# Side-chain swaps in a minibinder against a Hymenobacter Roadblock/LC7 domain

A proline, its ring locked onto its own backbone, lies on an exposed strand of the Roadblock/LC7 domain-containing protein from Hymenobacter. That protein was the target for a minibinder of 64 residues. Binding was never measured: every structure and outcome here is a computer prediction.

Target sequence: MSAATSQPEKVIQLIKAELPGLRVVAAIDVASGKCLASYCRPRAPAAEWVAEHHATTVRQQQLALQAWPGRPEQLTDMLIPMRRHLHLLRVARKGEWFVYLAVKADELSLALAREVLRMAMKRAGC

Starting binder: MKYKIEVITPDGVIISISNNASKKLLKEVIELIKSLDDPEIFIVKKDGSREKISLEEFEKLVDE

Backbone model:
Amino acid sequence: MSAATSQPEKVIQLIKAELPGLRVVAAIDVASGKCLASYCRPRAPAAEWVAEHHATTVRQQQLALQAWPGRPEQLTDMLIPMRRHLHLLRVARKGEWFVYLAVKADELSLALAREVLRMAMKRAGC
Amino acid sequence: MKYKIEVITPDGVIISISNNASKKLLKEVIELIKSLDDPEIFIVKKDGSREKISLEEFEKLVDE
């Protein structure tokens, strides 16, 4: 990677290298829902739709956490295991953007998918 | 009967599991919960009410 590669682009490339079953990955601005970088396999949902949809989810979860007595105010990870796909997201350290990914449930364990996401973001400095 | 499981930790981890998850996947979630810091586990019923359950209760539900 060149020194000009952004953190979002670096994270996407690291995840692509580690996950052969990756269907979609997107780096998404929390406030705007803008897709900062993405990769989608053929026939996957458009990255922009995925970005807007999940940014809404993240903002709603952050509001719900703030409203819950005794709960932390910040979202770190959200894991949504489903019958055919694992959906994961992780919020960057400063809370301004997050990475969402989807993989097939029968190709990767939930714990491994989470660790790959965590390590990719750590290695990119976020 | 359909139910949803939510797992929440004080450091901001949320796991949201629908009733259509496989038993294999639910067992993977159980193992992940064991590694989390102070997790709370809830059954979310169709009417929106939430019932806190223990990990042991969740394990029993999965084995059924």

In the starting model, the binder's second strand paired with the target's backbone at Thr76, Asp77 and Leu79. Binder residues Ile15, Leu25 and Val29 gathered around the proline, Pro81, while Glu28 and Leu32 of the binder's helix met target Leu110. Each candidate carried one swap and was compared with its parent, the best design up to that point.

## E28R

E28R, applied to the starting design, yielded a far looser predicted binder. Glu28, on the binder's helix, had rested against target Ser109 and hydrogen-bonded to the backbone of Leu110. Arginine reverses the charge and offers hydrogen-bond donors in place of acceptors. The model found no reliable placement for this candidate.

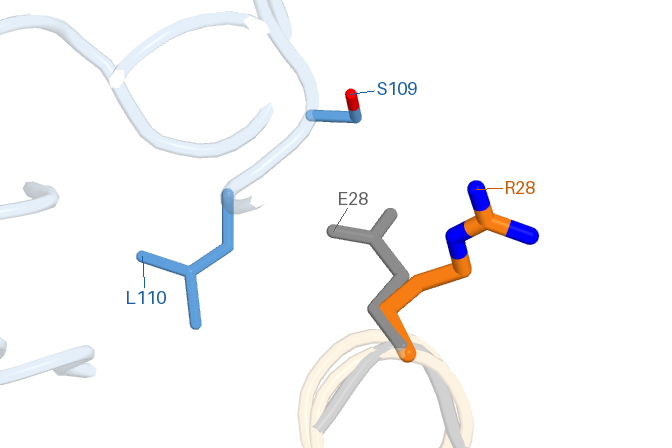
E28R laid onto the parent's pose near Ser109 and Leu110, with the old side chain gray, the new one orange and target residues blue. Here and below, any dashes link polar atoms that lie close in one sampled model; the text follows the consensus of the predictions, so the two can differ.

## E28Y

Predicted affinity fell steeply with E28Y. Tyrosine has a hydroxyl, but carries it on a bulky, rigid ring that probably could not reproduce glutamate's approach to the target backbone. The docking was again uncertain.

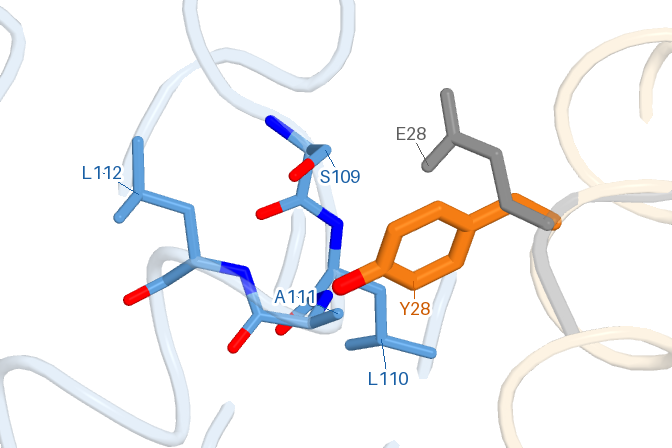
E28Y overlaid on the parent's pose beside target Ser109, Leu110, Ala111 and Leu112.

## F42E

Once F42E was introduced, the binder was predicted to be neither tighter nor weaker. Phe42, on its third strand, had leaned on target Arg71. Glutamate formed a salt bridge with that arginine instead, and binder Ile8 gained contact with target Pro72. One favorable interaction seems to have replaced another, and the parent was kept.

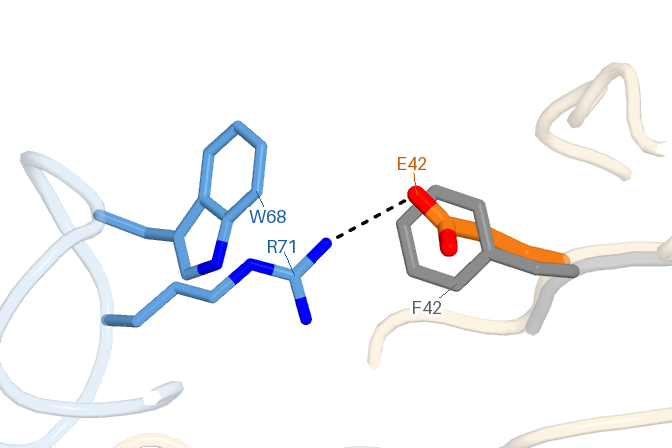
F42E with target Trp68 and Arg71.

## S16N

With S16N in place, binding was expected to improve. Ser16, on the binder's pairing strand, had bonded backbone to backbone with target Leu79. Asparagine kept that link and also reached target Met78.

Further along the binder, Ala21 now touched target Met82 and Ser22 bonded to its backbone, while Leu25 lost contact with it. Binder Ile8 also met target Pro72. The gain may have come from this extended backbone pairing as much as from the larger side chain. This candidate became the parent.

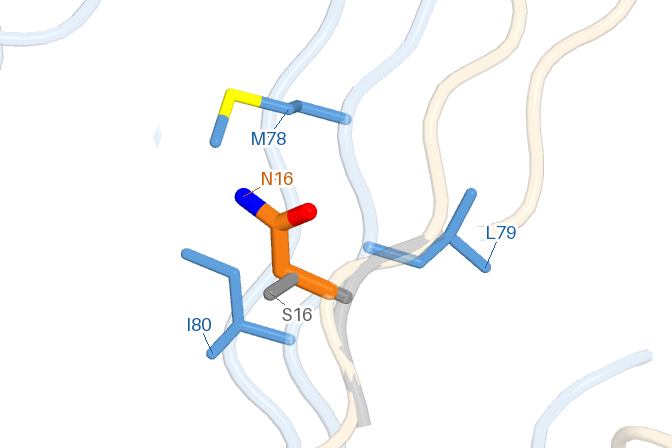
S16N alongside target Met78, Leu79 and Ile80.

## L25T

The L25T swap was neutral for predicted binding and was not adopted. Leu25, on the binder's helix, had touched target Pro81, Leu86 and Ala105; the smaller threonine reached only Pro81. Hydrogen bonds from binder Ser22 and Lys24 disappeared, while Ile8 traded target Pro72 for Leu65 and Trp68. That rearrangement may have offset the losses.

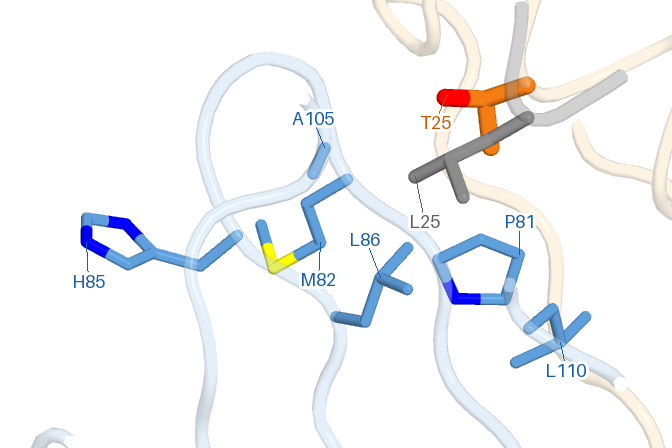
L25T among target Pro81, Met82, His85, Leu86, Ala105 and Leu110.

## E28L

E28L gave a much looser binder in the prediction, with no dependable pose. In the parent, Glu28 both touched target Leu110 and bonded to its backbone. Leucine could in principle supply the nonpolar contact, but its side chain cannot form the hydrogen bond.

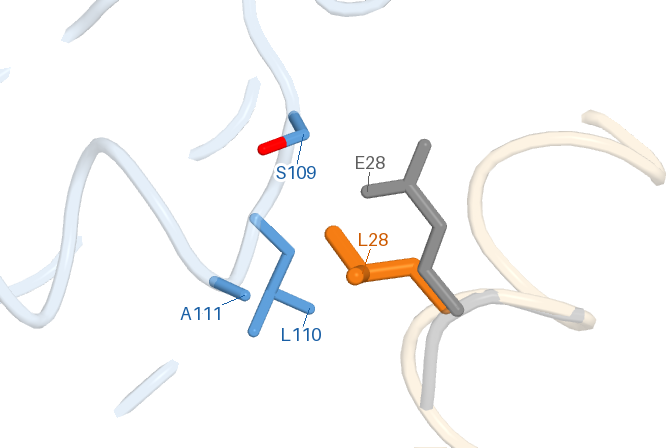
E28L superimposed on the parent's pose near target Ser109, Leu110 and Ala111.

## E28D

Computed affinity went down with E28D. Aspartate preserved the negative charge but, being one methylene shorter, made no lasting contact with the target. Binder Ile8 also lost target Arg71 and Pro72, and Ile17 lost Pro81. Charge alone was apparently insufficient: the carboxylate had to reach the backbone of Leu110, at the start of a target helix.

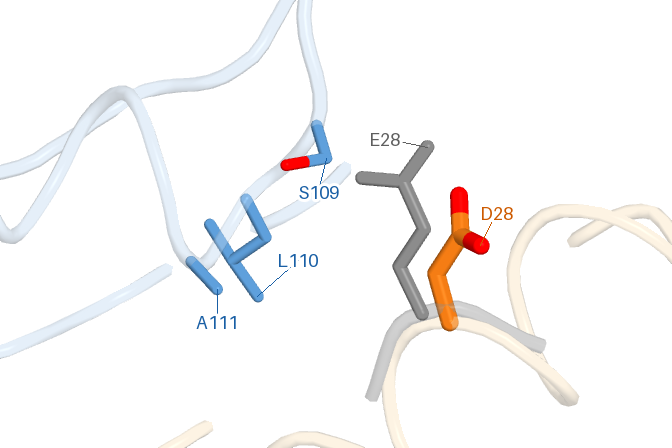
E28D facing target Ser109, Leu110 and Ala111.

## V29F

After V29F, modelled binding was no stronger and no weaker. Val29, on the binder's helix, had sat against target Pro81; phenylalanine met Leu79 and Leu110 instead, and the pose shifted. Binder Lys4 gained a hydrogen bond to target Gln61, Asp11 lost one to Thr76, and Ile8 changed partners. The ring seemed to be accommodated without net benefit, so the parent stayed.

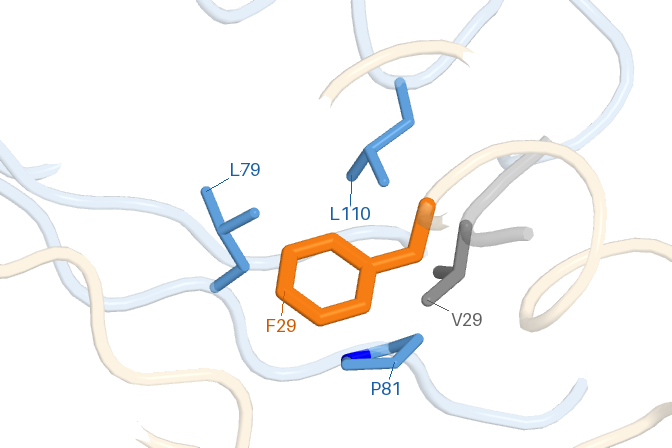
V29F with target Leu79, Pro81 and Leu110.

## V29A

Binding was expected to weaken with V29A. Alanine gave up target Pro81 and only grazed Leu110. Binder Ala21 and Ser22 lost their hold on target Met82, and Lys24 lost its bond to Ala105. Since phenylalanine had been tolerated, this position probably needed enough nonpolar bulk rather than one exact shape.

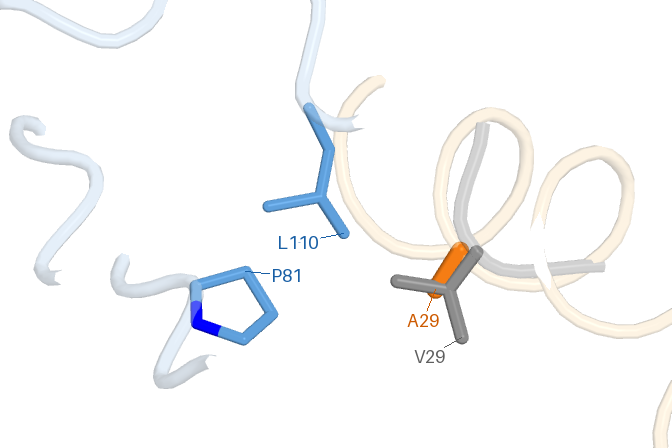
V29A near target Pro81 and Leu110.

## E28A

The E28A swap hurt predicted binding badly, leaving the binder without a trustworthy placement. Alanine suits a helix and is too small to crowd the target, so the likely cause was simply the loss of Glu28's interactions with target Leu110.

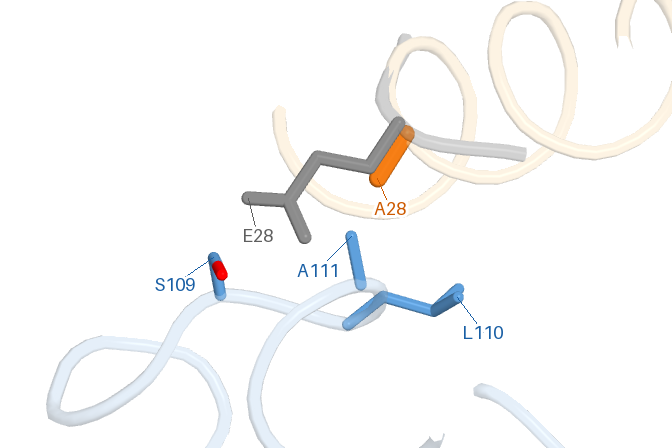
E28A laid onto the parent's pose by target Ser109, Leu110 and Ala111.

## K24D

K24D yielded a looser predicted binder. Lys24, early in the binder's helix, had hydrogen-bonded to the backbone of target Ala105 and lain against Asp106. Aspartate held neither contact, plausibly because it is short, cannot donate that bond and would be repelled by Asp106. Several binder contacts elsewhere were lost, including Ile17 with target Pro81, and a new salt bridge from binder Glu40 to target Arg71 did not compensate.

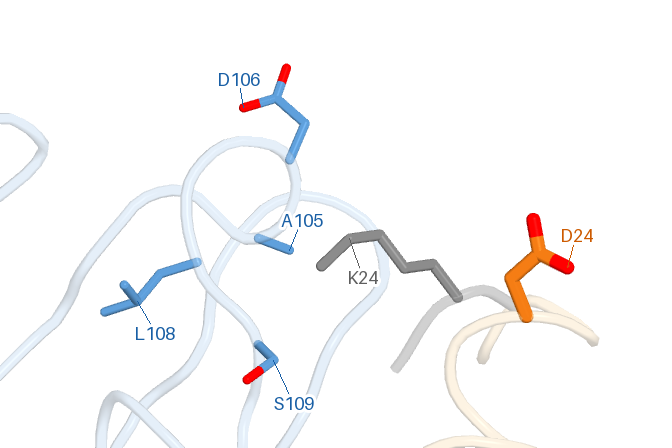
K24D opposite target Ala105, Asp106, Leu108 and Ser109.

## I14V

Predicted affinity rose with I14V. Ile14, in the binder's pairing strand, had touched target Gln61, Leu65 and Leu75 while its backbone bonded to Asp77 and Leu79. Valine kept all of these and added Met78. Elsewhere, binder Ile8 left target Arg71, and binder Arg50 no longer sat close to that like charge.

Valine favors strands as isoleucine does, and its smaller size may have let the strand settle more comfortably. This candidate, carrying S16N + I14V, became the parent.

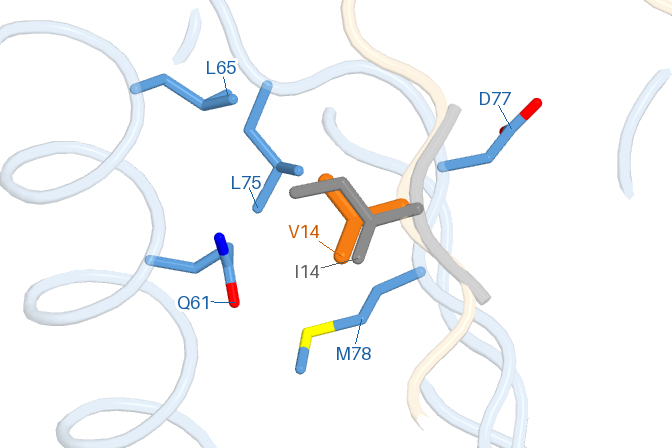
I14V among target Gln61, Leu65, Leu75, Asp77 and Met78.

## V14A

Once V14A was introduced, predicted binding stayed about level with the parent's. Alanine retained the backbone bonds and target Gln61 but lost Leu65, Leu75 and Met78. Binder Asn16 picked up Met78 and a hydrogen bond to Gln61, perhaps making up the difference. Backbone pairing appeared to matter more here than filling the space. Valine was retained.

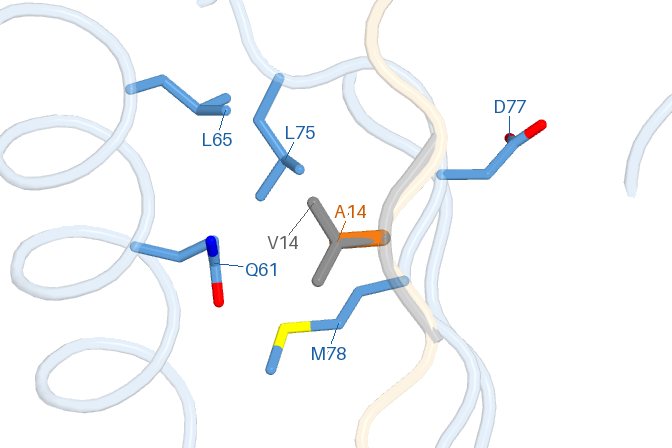
V14A with target Gln61, Leu65, Leu75, Asp77 and Met78.

## T9Q

With T9Q, binding was expected to weaken greatly. Neither threonine nor glutamine at this position on the binder's first strand touched the target consistently, and the one loss seen was binder Leu32 against target Leu110. The contacts do not explain so large a drop. Threonine may have supported the turn leading into the pairing strand, but that is conjecture.

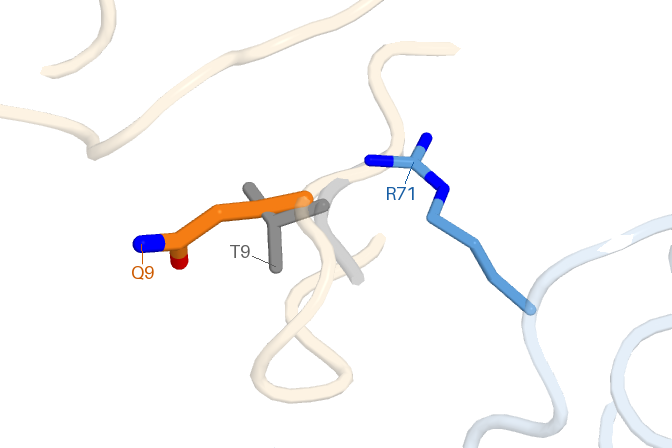
T9Q shown with target Arg71.

## A21F

The A21F swap hurt computed binding. Ala21, in the loop before the binder's helix, had nestled against target Pro81 and Met82, whereas phenylalanine found no stable contact. Binder Ser22 lost target Met82 and Arg83, and Lys24 lost its bond to Ala105. The ring was probably too large to let the loop lie close.

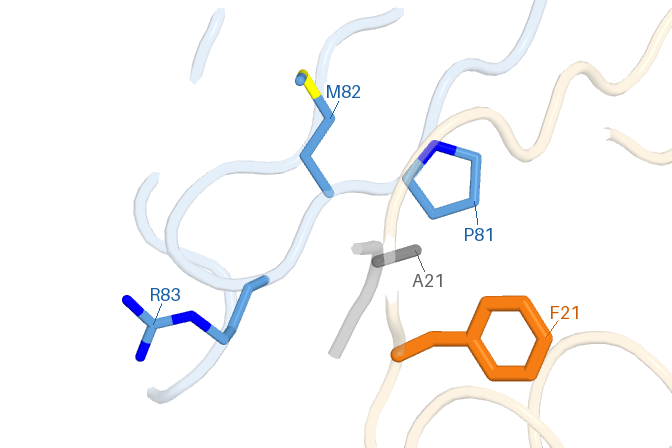
A21F beside target Pro81, Met82 and Arg83.

## L25K

L25K produced a looser binder in the model. Lysine kept leucine's contacts with target Leu86 and Ala105 and added hydrogen bonds to the backbones of Ala105 and Leu108; binder Asn20 also bonded to target Arg83. However, position 25 left target Pro81, as did binder Ile15 and Ile17, and Val14 lost target Met78. Threonine, which was tolerated, had stayed on Pro81, suggesting that packing around the proline outweighed the extra hydrogen bonds.

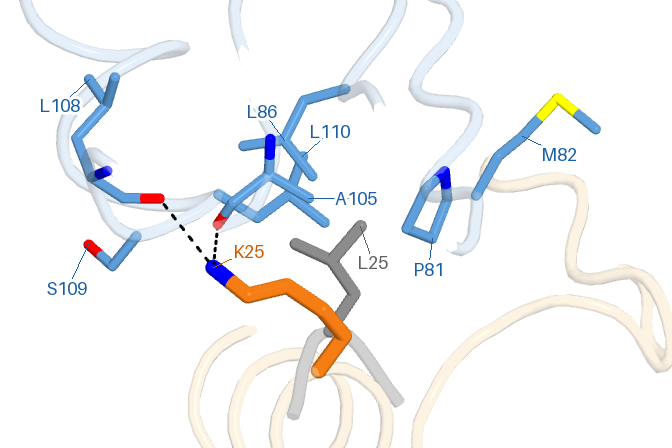
L25K amid target Pro81, Met82, Leu86, Ala105, Leu108, Ser109 and Leu110.

## E28M

Predicted affinity dropped sharply with E28M, and no convincing pose emerged. Methionine approximates glutamate's length and flexibility but lacks its carboxylate. Together with the aspartate result, this suggested that bonding to the backbone of target Leu110 required both the reach and the acidic tip.

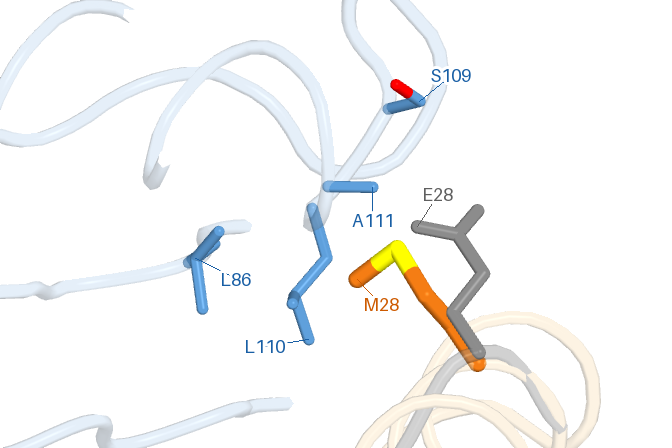
E28M overlaid on the parent's pose near target Leu86, Ser109, Leu110 and Ala111.

## The final design: S16N + I14V

The best design carried S16N + I14V. It was predicted to bind far better than the starting design, with a confidently modelled interface.

Final binder: MKYKIEVITPDGVVINISNNASKKLLKEVIELIKSLDDPEIFIVKKDGSREKISLEEFEKLVDE

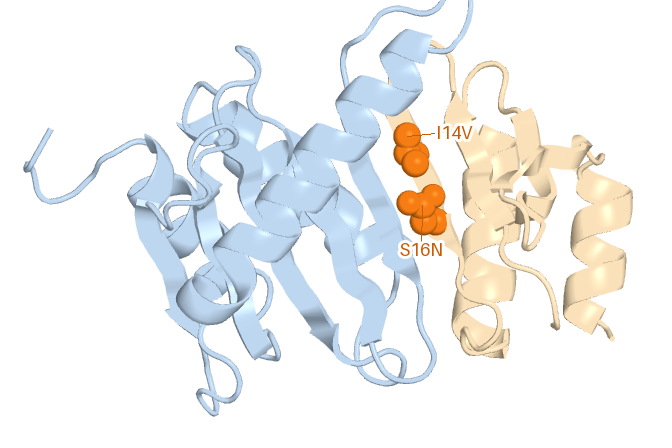
The final complex, with the target pale blue, the binder pale orange and the side chains changed by S16N + I14V as orange spheres.

## What the target wants from a binder

The predictions favored a binder strand paired with the target's backbone at Thr76, Asp77 and Leu79, continued by a bond from binder Ser22 to target Met82. Along that strand, asparagine did better than serine at position 16, and valine did better than isoleucine at 14, where alanine also served.

The clearest preference was for glutamate at binder position 28, reaching the backbone of target Leu110. Every replacement lowered predicted binding, aspartate less severely than the rest. Nearby, lysine at 24 suited the target's Ala105 and Asp106 better than an acid did.

Around target Pro81, the models favored close, largely nonpolar packing from binder Ile15, Ile17, Ala21, Leu25 and Val29. Position 21 did best small, position 25 accepted leucine or threonine, and position 29 accepted valine or phenylalanine. They disfavored a large ring at 21, lysine at 25 and alanine at 29. A salt bridge from position 42 to target Arg71 brought no predicted gain, while binder Thr9 was best left in place despite having no steady contact with the target.